Substitutions in a nanobody against a GyrI-like protein

The target is a GyrI-like domain-containing protein from Bacillaceae.

Target sequence: MSYDILTLAAYRAIGLKWEGTFSEIVPNLKNVIQQMEDRADELEHKINSNIQLGLSYHTIENGFVHYAVYEVSEEQEIPDGMMEIKVPERTYV

Starting nanobody (VHH), numbered sequentially along the chain: QVQLQESGGGLVQPGGSLRLSCAASGSVSGIIFRGWYRQPPGKQREWVATIFSDGNTPYADSVKGRFAISRDNAKNTVYLQMNDLKPEDTAVYYCNAFAGLALSWGQGTQVTVSS

The predicted pose of the binder on its target:
Amino acid sequence: MSYDILTLAAYRAIGLKWEGTFSEIVPNLKNVIQQMEDRADELEHKINSNIQLGLSYHTIENGFVHYAVYEVSEEQEIPDGMMEIKVPERTYV
Amino acid sequence: QVQLQESGGGLVQPGGSLRLSCAASGSVSGIIFRGWYRQPPGKQREWVATIFSDGNTPYADSVKGRFAISRDNAKNTVYLQMNDLKPEDTAVYYCNAFAGLALSWGQGTQVTVSS
């Protein structure tokens, strides 16, 4: 297996979204991560129930979007205030 | 998990330059972004600049064109080059790092711009 190229399969995840400015990261980022951990048992079919994923994207000039989520194996009813995301296949070099 | 240590602060005259450094140690492989914040006397901590793992480098409007954030991945170090310094840049400067589950902060380095 070549370490120089890594392709991660597409996957489904469910959890909480936070978006805001870099000026707002304290305490909001810690809070959303903790809220998702506290609410993890509301999700069925978690692939790894002890592993929260953090996905951050620079989608606004002075801030970002953060997803505090768990990978899940199938569609399910989305708990209040949460959302499903589908993370596309990604190749790393 | 990530420990951060700032250096490079000091006293400088208006119009001068300083370069701050932020060395990271510990569990550094998962860092998504690193940044600089500052706390002026009697004011709240404010954002200065961020560098994302993909190289994207947003800046606060007050420092655009004067400050530059950069990194040396081999040394696990992020820099803040501060040029054309002004009295209002006087603050304690903090670096941070985000690894997807936690923010880590340094203890700060004082920058004083005074004639």

All structures and outcomes described here are computed predictions, and none has been measured in an experiment.

1. P58Y is predicted to bind more weakly than the starting design, which is the first baseline. Pro58, in the binder's CDR2, rests against target Phe22 and His58. With tyrosine there, the nanobody cannot be placed reliably on the target, so its new contacts are unknown. The larger ring may fit poorly, or the loop may miss the backbone restraint that proline supplies.

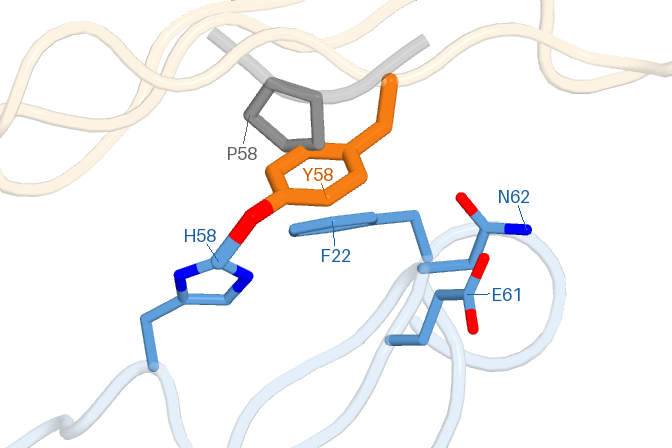
P58Y near target Phe22, His58, Glu61 and Asn62, with the old side chain in gray, the new one in orange and target residues in blue. In every panel, a dashed line is a polar contact in that particular model; the text goes by what most predictions agree on, which may be fewer bonds.

2. P58H+F98S is expected to reduce affinity sharply. Besides replacing the same proline, it removes the CDR3 ring that meets target Leu29, Ile33 and His66. No dependable binding arrangement emerges. A small, polar serine would probably cover that largely hydrophobic patch poorly, although either substitution could be responsible.

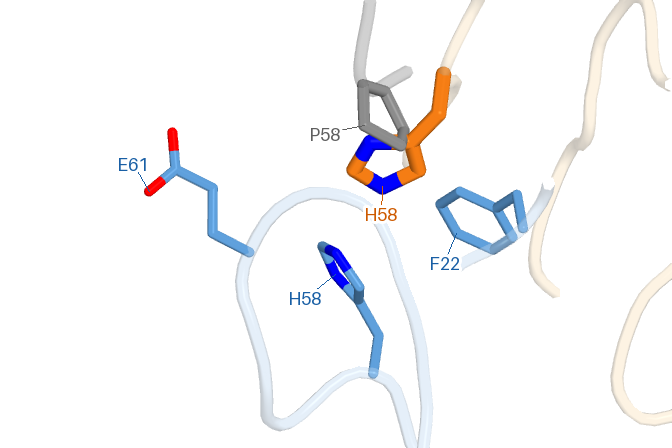
P58H with target Phe22, His58 and Glu61.

3. F52Y+L103N is computed to be strongly unfavorable. In the baseline, CDR2 Phe52 sits among target Phe22, His58 and Phe64, while CDR3 Leu103 touches target Ile25. Both substitutions bring polar groups to nonpolar contacts, which is costly if those groups shed water without finding hydrogen-bond partners. This remains an inference, since the variant's placement is uncertain.

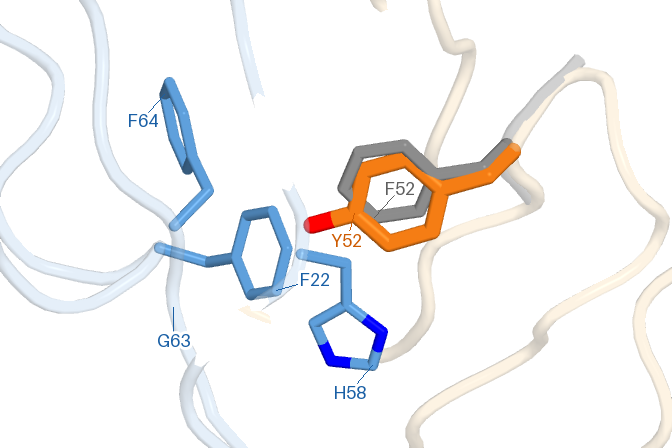
F52Y, with the variant laid onto the baseline's pose, among target Phe22, His58, Gly63 and Phe64.

4. With L101G, the nanobody is predicted to bind worse. Leu101 in CDR3 lies against target Gln52, and glycine leaves no side chain to make that contact. Glycine also makes a loop more flexible. Either effect could matter, and the modelled complex is too uncertain to distinguish them.

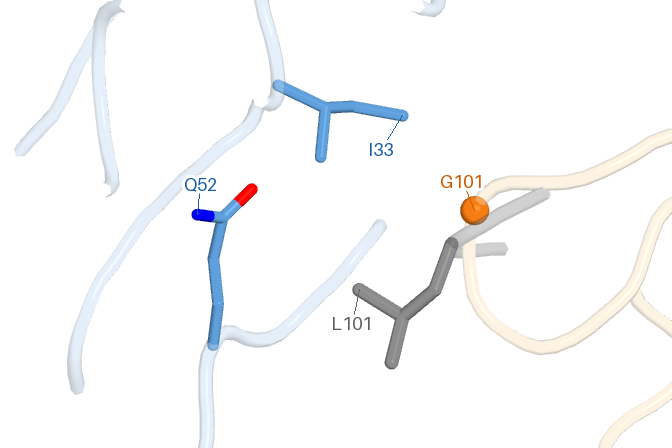
L101G beside target Ile33 and Gln52.

5. F33E is predicted to bind much more weakly. Phe33 in CDR1 makes an aromatic contact with target Phe64, whereas the glutamate variant has no well-defined position on the target. A likely explanation is that a ring is lost and a charge arrives beside a hydrophobic surface that cannot compensate for it.

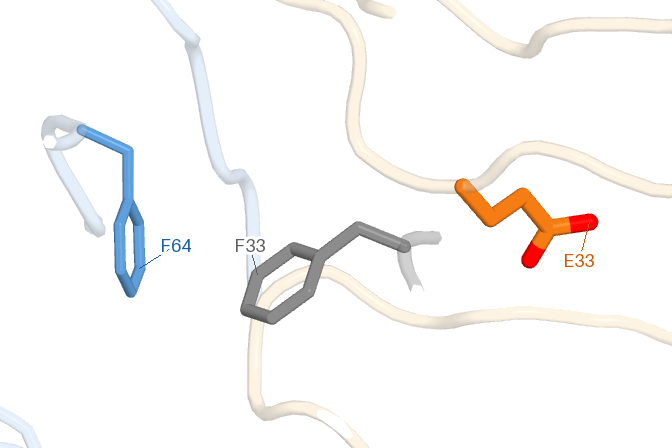
F33E next to target Phe64.

6. L103F is expected to reduce affinity, so the starting design remains the baseline. The binder's leucine contacts target Ile25, but no trustworthy contacts can be assigned to its replacement. Because phenylalanine is also hydrophobic, the result suggests that size and shape matter beside this target helix.

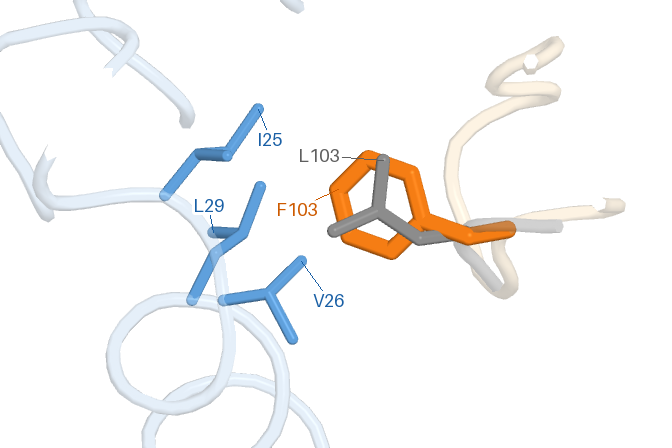
L103F alongside target Ile25, Val26 and Leu29.

7. F52W is predicted to bind more tightly and becomes the baseline. Tryptophan keeps the contacts with target Phe22, His58 and Phe64 and extends to Ser56 and Tyr57 on a target strand. Nearby, binder Phe33 gains a contact with target Phe22 as binder Pro58 loses one. The broader indole ring appears to cover more of this site while preserving its aromatic packing.

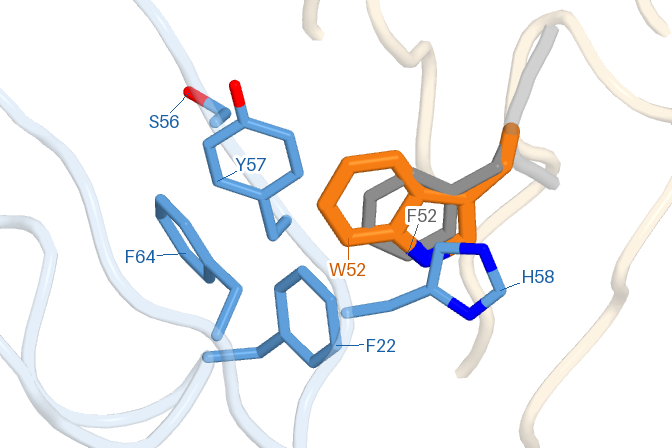
F52W among target Phe22, Ser56, Tyr57, His58 and Phe64.

8. P58Y+L101N is computed to be unfavorable against the new baseline. Where binder Pro58 only grazes target Phe22 and Glu61, tyrosine contacts Phe22, His58 and Asn62 and hydrogen-bonds to that histidine. Binder Asn101 exchanges leucine's packing against target Gln52 for hydrogen bonds to Gln52 and His66, plus contacts with Ile33 and Gly54. Other contacts shift, with binder Phe33 and Tyr37 both losing their packing against target Phe22. Those losses may outweigh the new bonds, and neither substitution is kept.

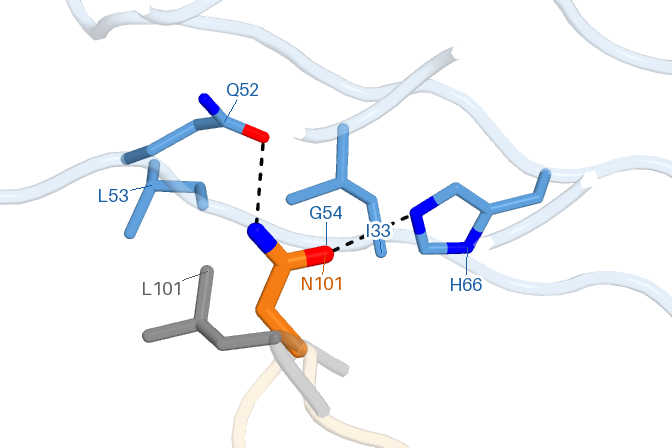
L101N with target Ile33, Gln52, Leu53, Gly54 and His66.

9. F98L+L101N is expected to enhance affinity greatly, and both substitutions join F52W in the baseline. Binder Leu98 retains target Leu29, gives up Ile33 and His66, and reaches Phe64. Binder Asn101 takes over the contact with Ile33 and hydrogen-bonds to target Gln52 and His66. Binder Phe33 and Leu103 also gain target Ile25 and Leu29, respectively, while binder Ile32 draws away from target Ser56. The pair plausibly divides the surface well, with leucine on its nonpolar part and asparagine on its polar part, but neither can be credited alone.

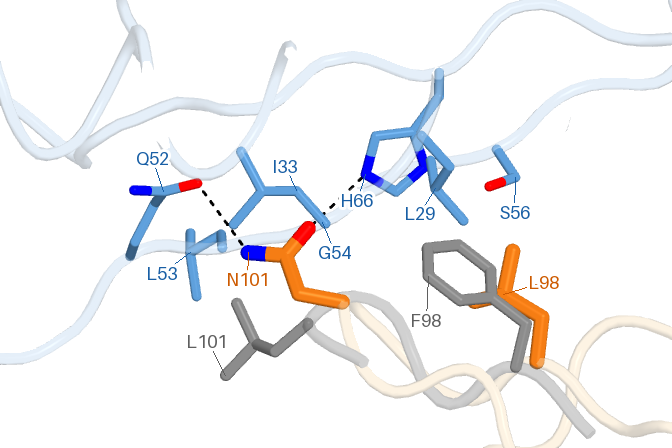
F98L+L101N with target residues including Leu29, Ile33, Gln52 and His66.

10. N56K+Y59N leaves predicted affinity essentially unchanged and is not carried forward. Both positions are in CDR2. Lysine lies against target His58 as asparagine does, and binder residue 59 only brushes target Asn62 in either form. The unchanged contacts suggest that these positions have some tolerance for different chemistry.

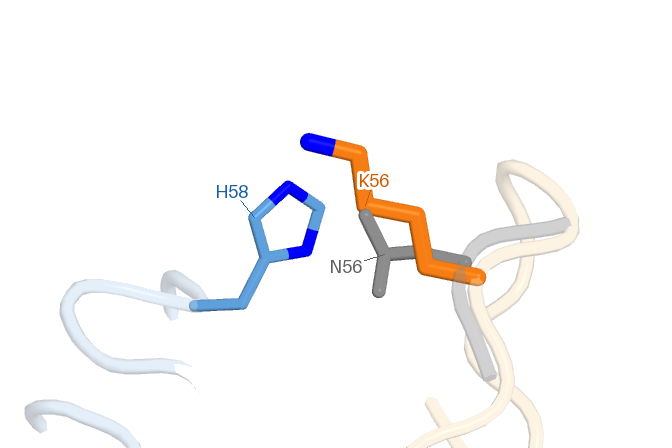
N56K beside target His58.

11. The F33M+L98F variant is predicted to bind far worse. Binder Met33 keeps target Phe64 but loses Phe22 and Ile25, and the restored Phe98 meets target Leu29 and His66 in place of Leu29 and Phe64. Binder Trp52 loses its contact with target Tyr57 and the hydrogen bond it makes to His58 in the current baseline. A new bond from binder Asp54 to that histidine apparently cannot make up for the disturbed packing.

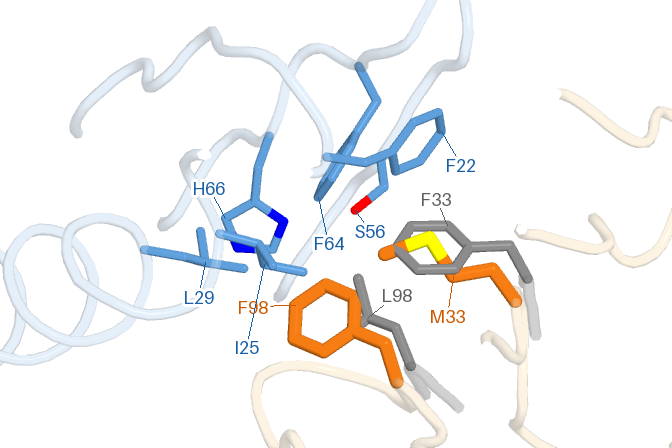
F33M+L98F with target Phe22, Ile25, Leu29, Ser56, Phe64 and His66.

12. For W52M, the prediction is weaker binding. Methionine still reaches target Phe22 and His58, but the contacts with Ser56, Tyr57 and Phe64 disappear, along with the hydrogen bond to His58. As a single substitution, it gives direct evidence about this position: a flexible hydrophobic chain seems a poor replacement for a broad, rigid ring with a hydrogen-bond donor.

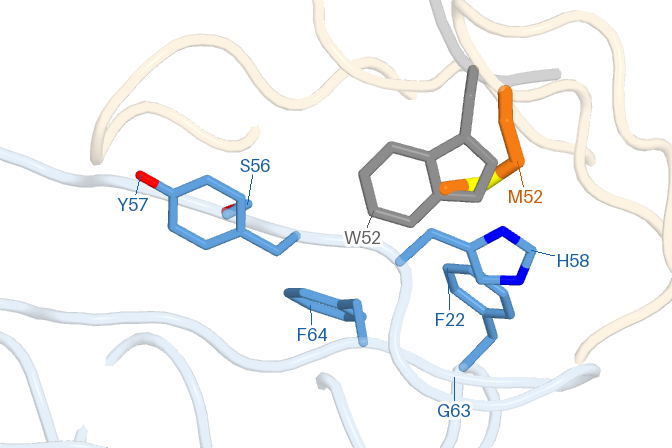
W52M among target Phe22, Ser56, Tyr57, His58, Gly63 and Phe64.

13. L98F+N101R is expected to reduce affinity. Binder Phe98 returns to target Leu29, Ile33 and His66 and leaves Phe64. Arginine only skims target Ile33 and Gln52, without asparagine's hydrogen bonds to Gln52 and His66, perhaps because it is too long to position its polar end there. The bond between binder Trp52 and target His58 is also lost, as in variant 11, which shares L98F.

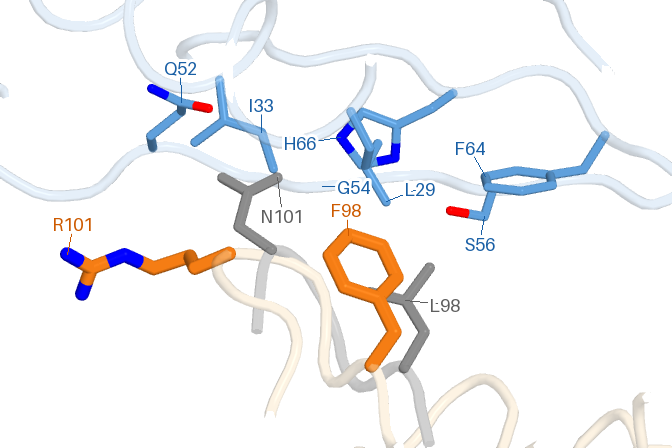
L98F+N101R with target residues including Leu29, Ile33, Gln52, Phe64 and His66.

14. F33L+L103I is computed to be unfavorable. Like methionine, leucine at binder position 33 touches target Phe64 but misses Phe22 and Ile25. Isoleucine at 103 preserves the contacts with target Ile25 and Leu29. The contacts point toward the missing aromatic ring, although a cost from isoleucine's different branching cannot be excluded.

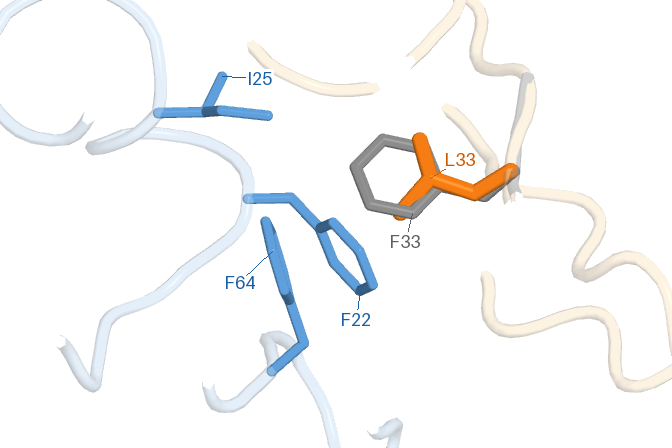
F33L near target Phe22, Ile25 and Phe64.

15. With G100L, the nanobody is predicted to bind much more weakly. This CDR3 position makes only marginal contact with target Gly54 and His66 before and after, so its own contacts do not explain the result. Elsewhere, binder Pro58 loses target His58 and binder Leu103 loses target Leu29, while binder Ile32 regains target Ser56. Glycine may permit a loop shape or a close approach that leucine does not.

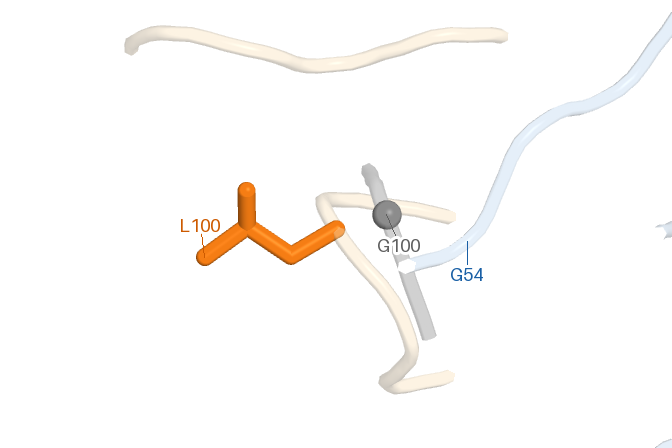
G100L next to target Gly54.

16. L98A is expected to reduce affinity greatly. Binder Leu98 spans target Leu29 and Phe64, whereas alanine makes no consistent contact. The nanobody shifts on the target, and its Leu103 also loses Leu29. Position 98 therefore seems to need enough hydrophobic bulk to seat the surrounding interface.

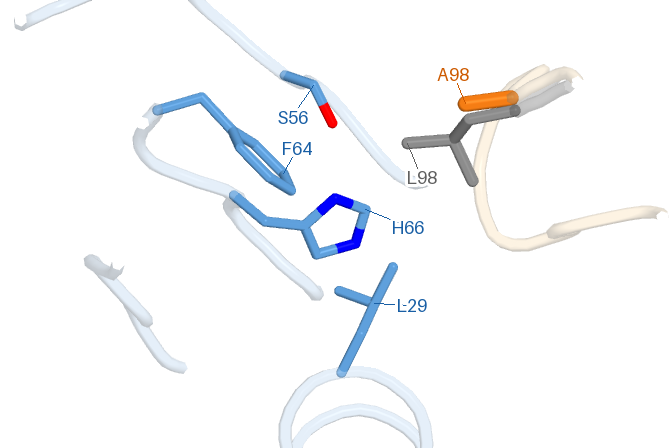
L98A with target Leu29, Ser56, Phe64 and His66.

17. I32V is predicted to bind about as well as the baseline, which stays in place. Ile32 in CDR1 lies at the limit of contact with target Ser56, and valine settles against it. This contact appears to contribute little, since it also comes and goes in earlier variants without tracking their outcomes.

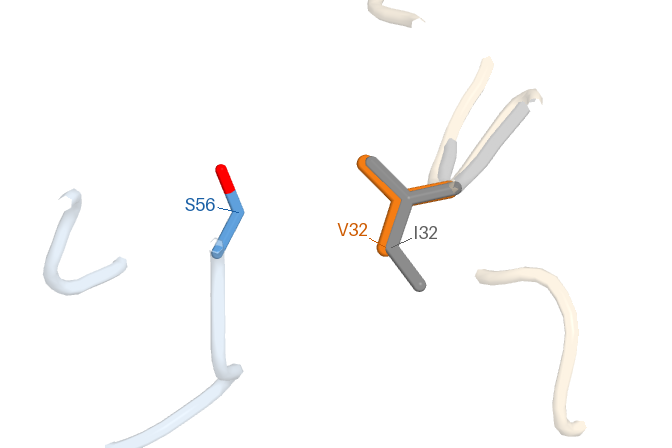
I32V beside target Ser56.

The best design overall is variant 9, which carries F52W+F98L+L101N. It is predicted to bind far more tightly than the starting nanobody, and its interface is modelled with confidence.

Final sequence: QVQLQESGGGLVQPGGSLRLSCAASGSVSGIIFRGWYRQPPGKQREWVATIWSDGNTPYADSVKGRFAISRDNAKNTVYLQMNDLKPEDTAVYYCNALAGNALSWGQGTQVTVSS

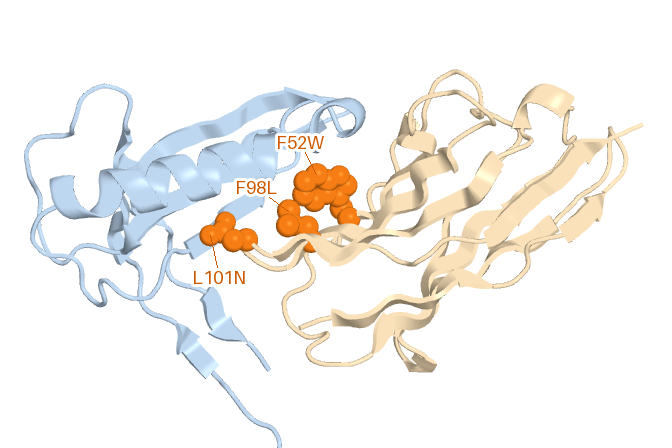
The whole final complex, with the target in pale blue, the binder in pale orange and the side chains of F52W, F98L and L101N as orange spheres.

The predictions favor a binder that brings aromatic rings to target Phe22, His58 and Phe64. At binder position 52, tryptophan does better than phenylalanine or methionine, probably because it reaches along the target strand and can hydrogen-bond to His58. At position 33, phenylalanine bridges target Phe22, Ile25 and Phe64, and every variant that replaces it fares worse, though only glutamate is tried alone. Binder Tyr37, Trp47 and Thr50 also surround target Phe22, with Tyr37 bonding to its backbone, and binder Trp105 covers target Val26. No variant tests these supporting residues.

In CDR3, the favored combination is a medium-sized hydrophobic leucine at 98, against target Leu29 and Phe64, with a short, polar asparagine at 101, bonded to target Gln52 and His66. They are best treated as a pair, because their predicted gain appears together. The predictions also favor keeping glycine at binder position 100, leucine at 103 against target Ile25 and Leu29, and proline at 58 in CDR2. Binder positions 32, 56 and 59 tolerate the substitutions tried.

The choices to avoid, on these predictions, are a negative charge at 33, a very small side chain at 98, bulk at 100, glycine at 101, and an aromatic ring at 58 or 103. Extra contacts alone do not ensure better predicted binding, and they seem most useful when the packing around target Phe22 and Phe64 is preserved.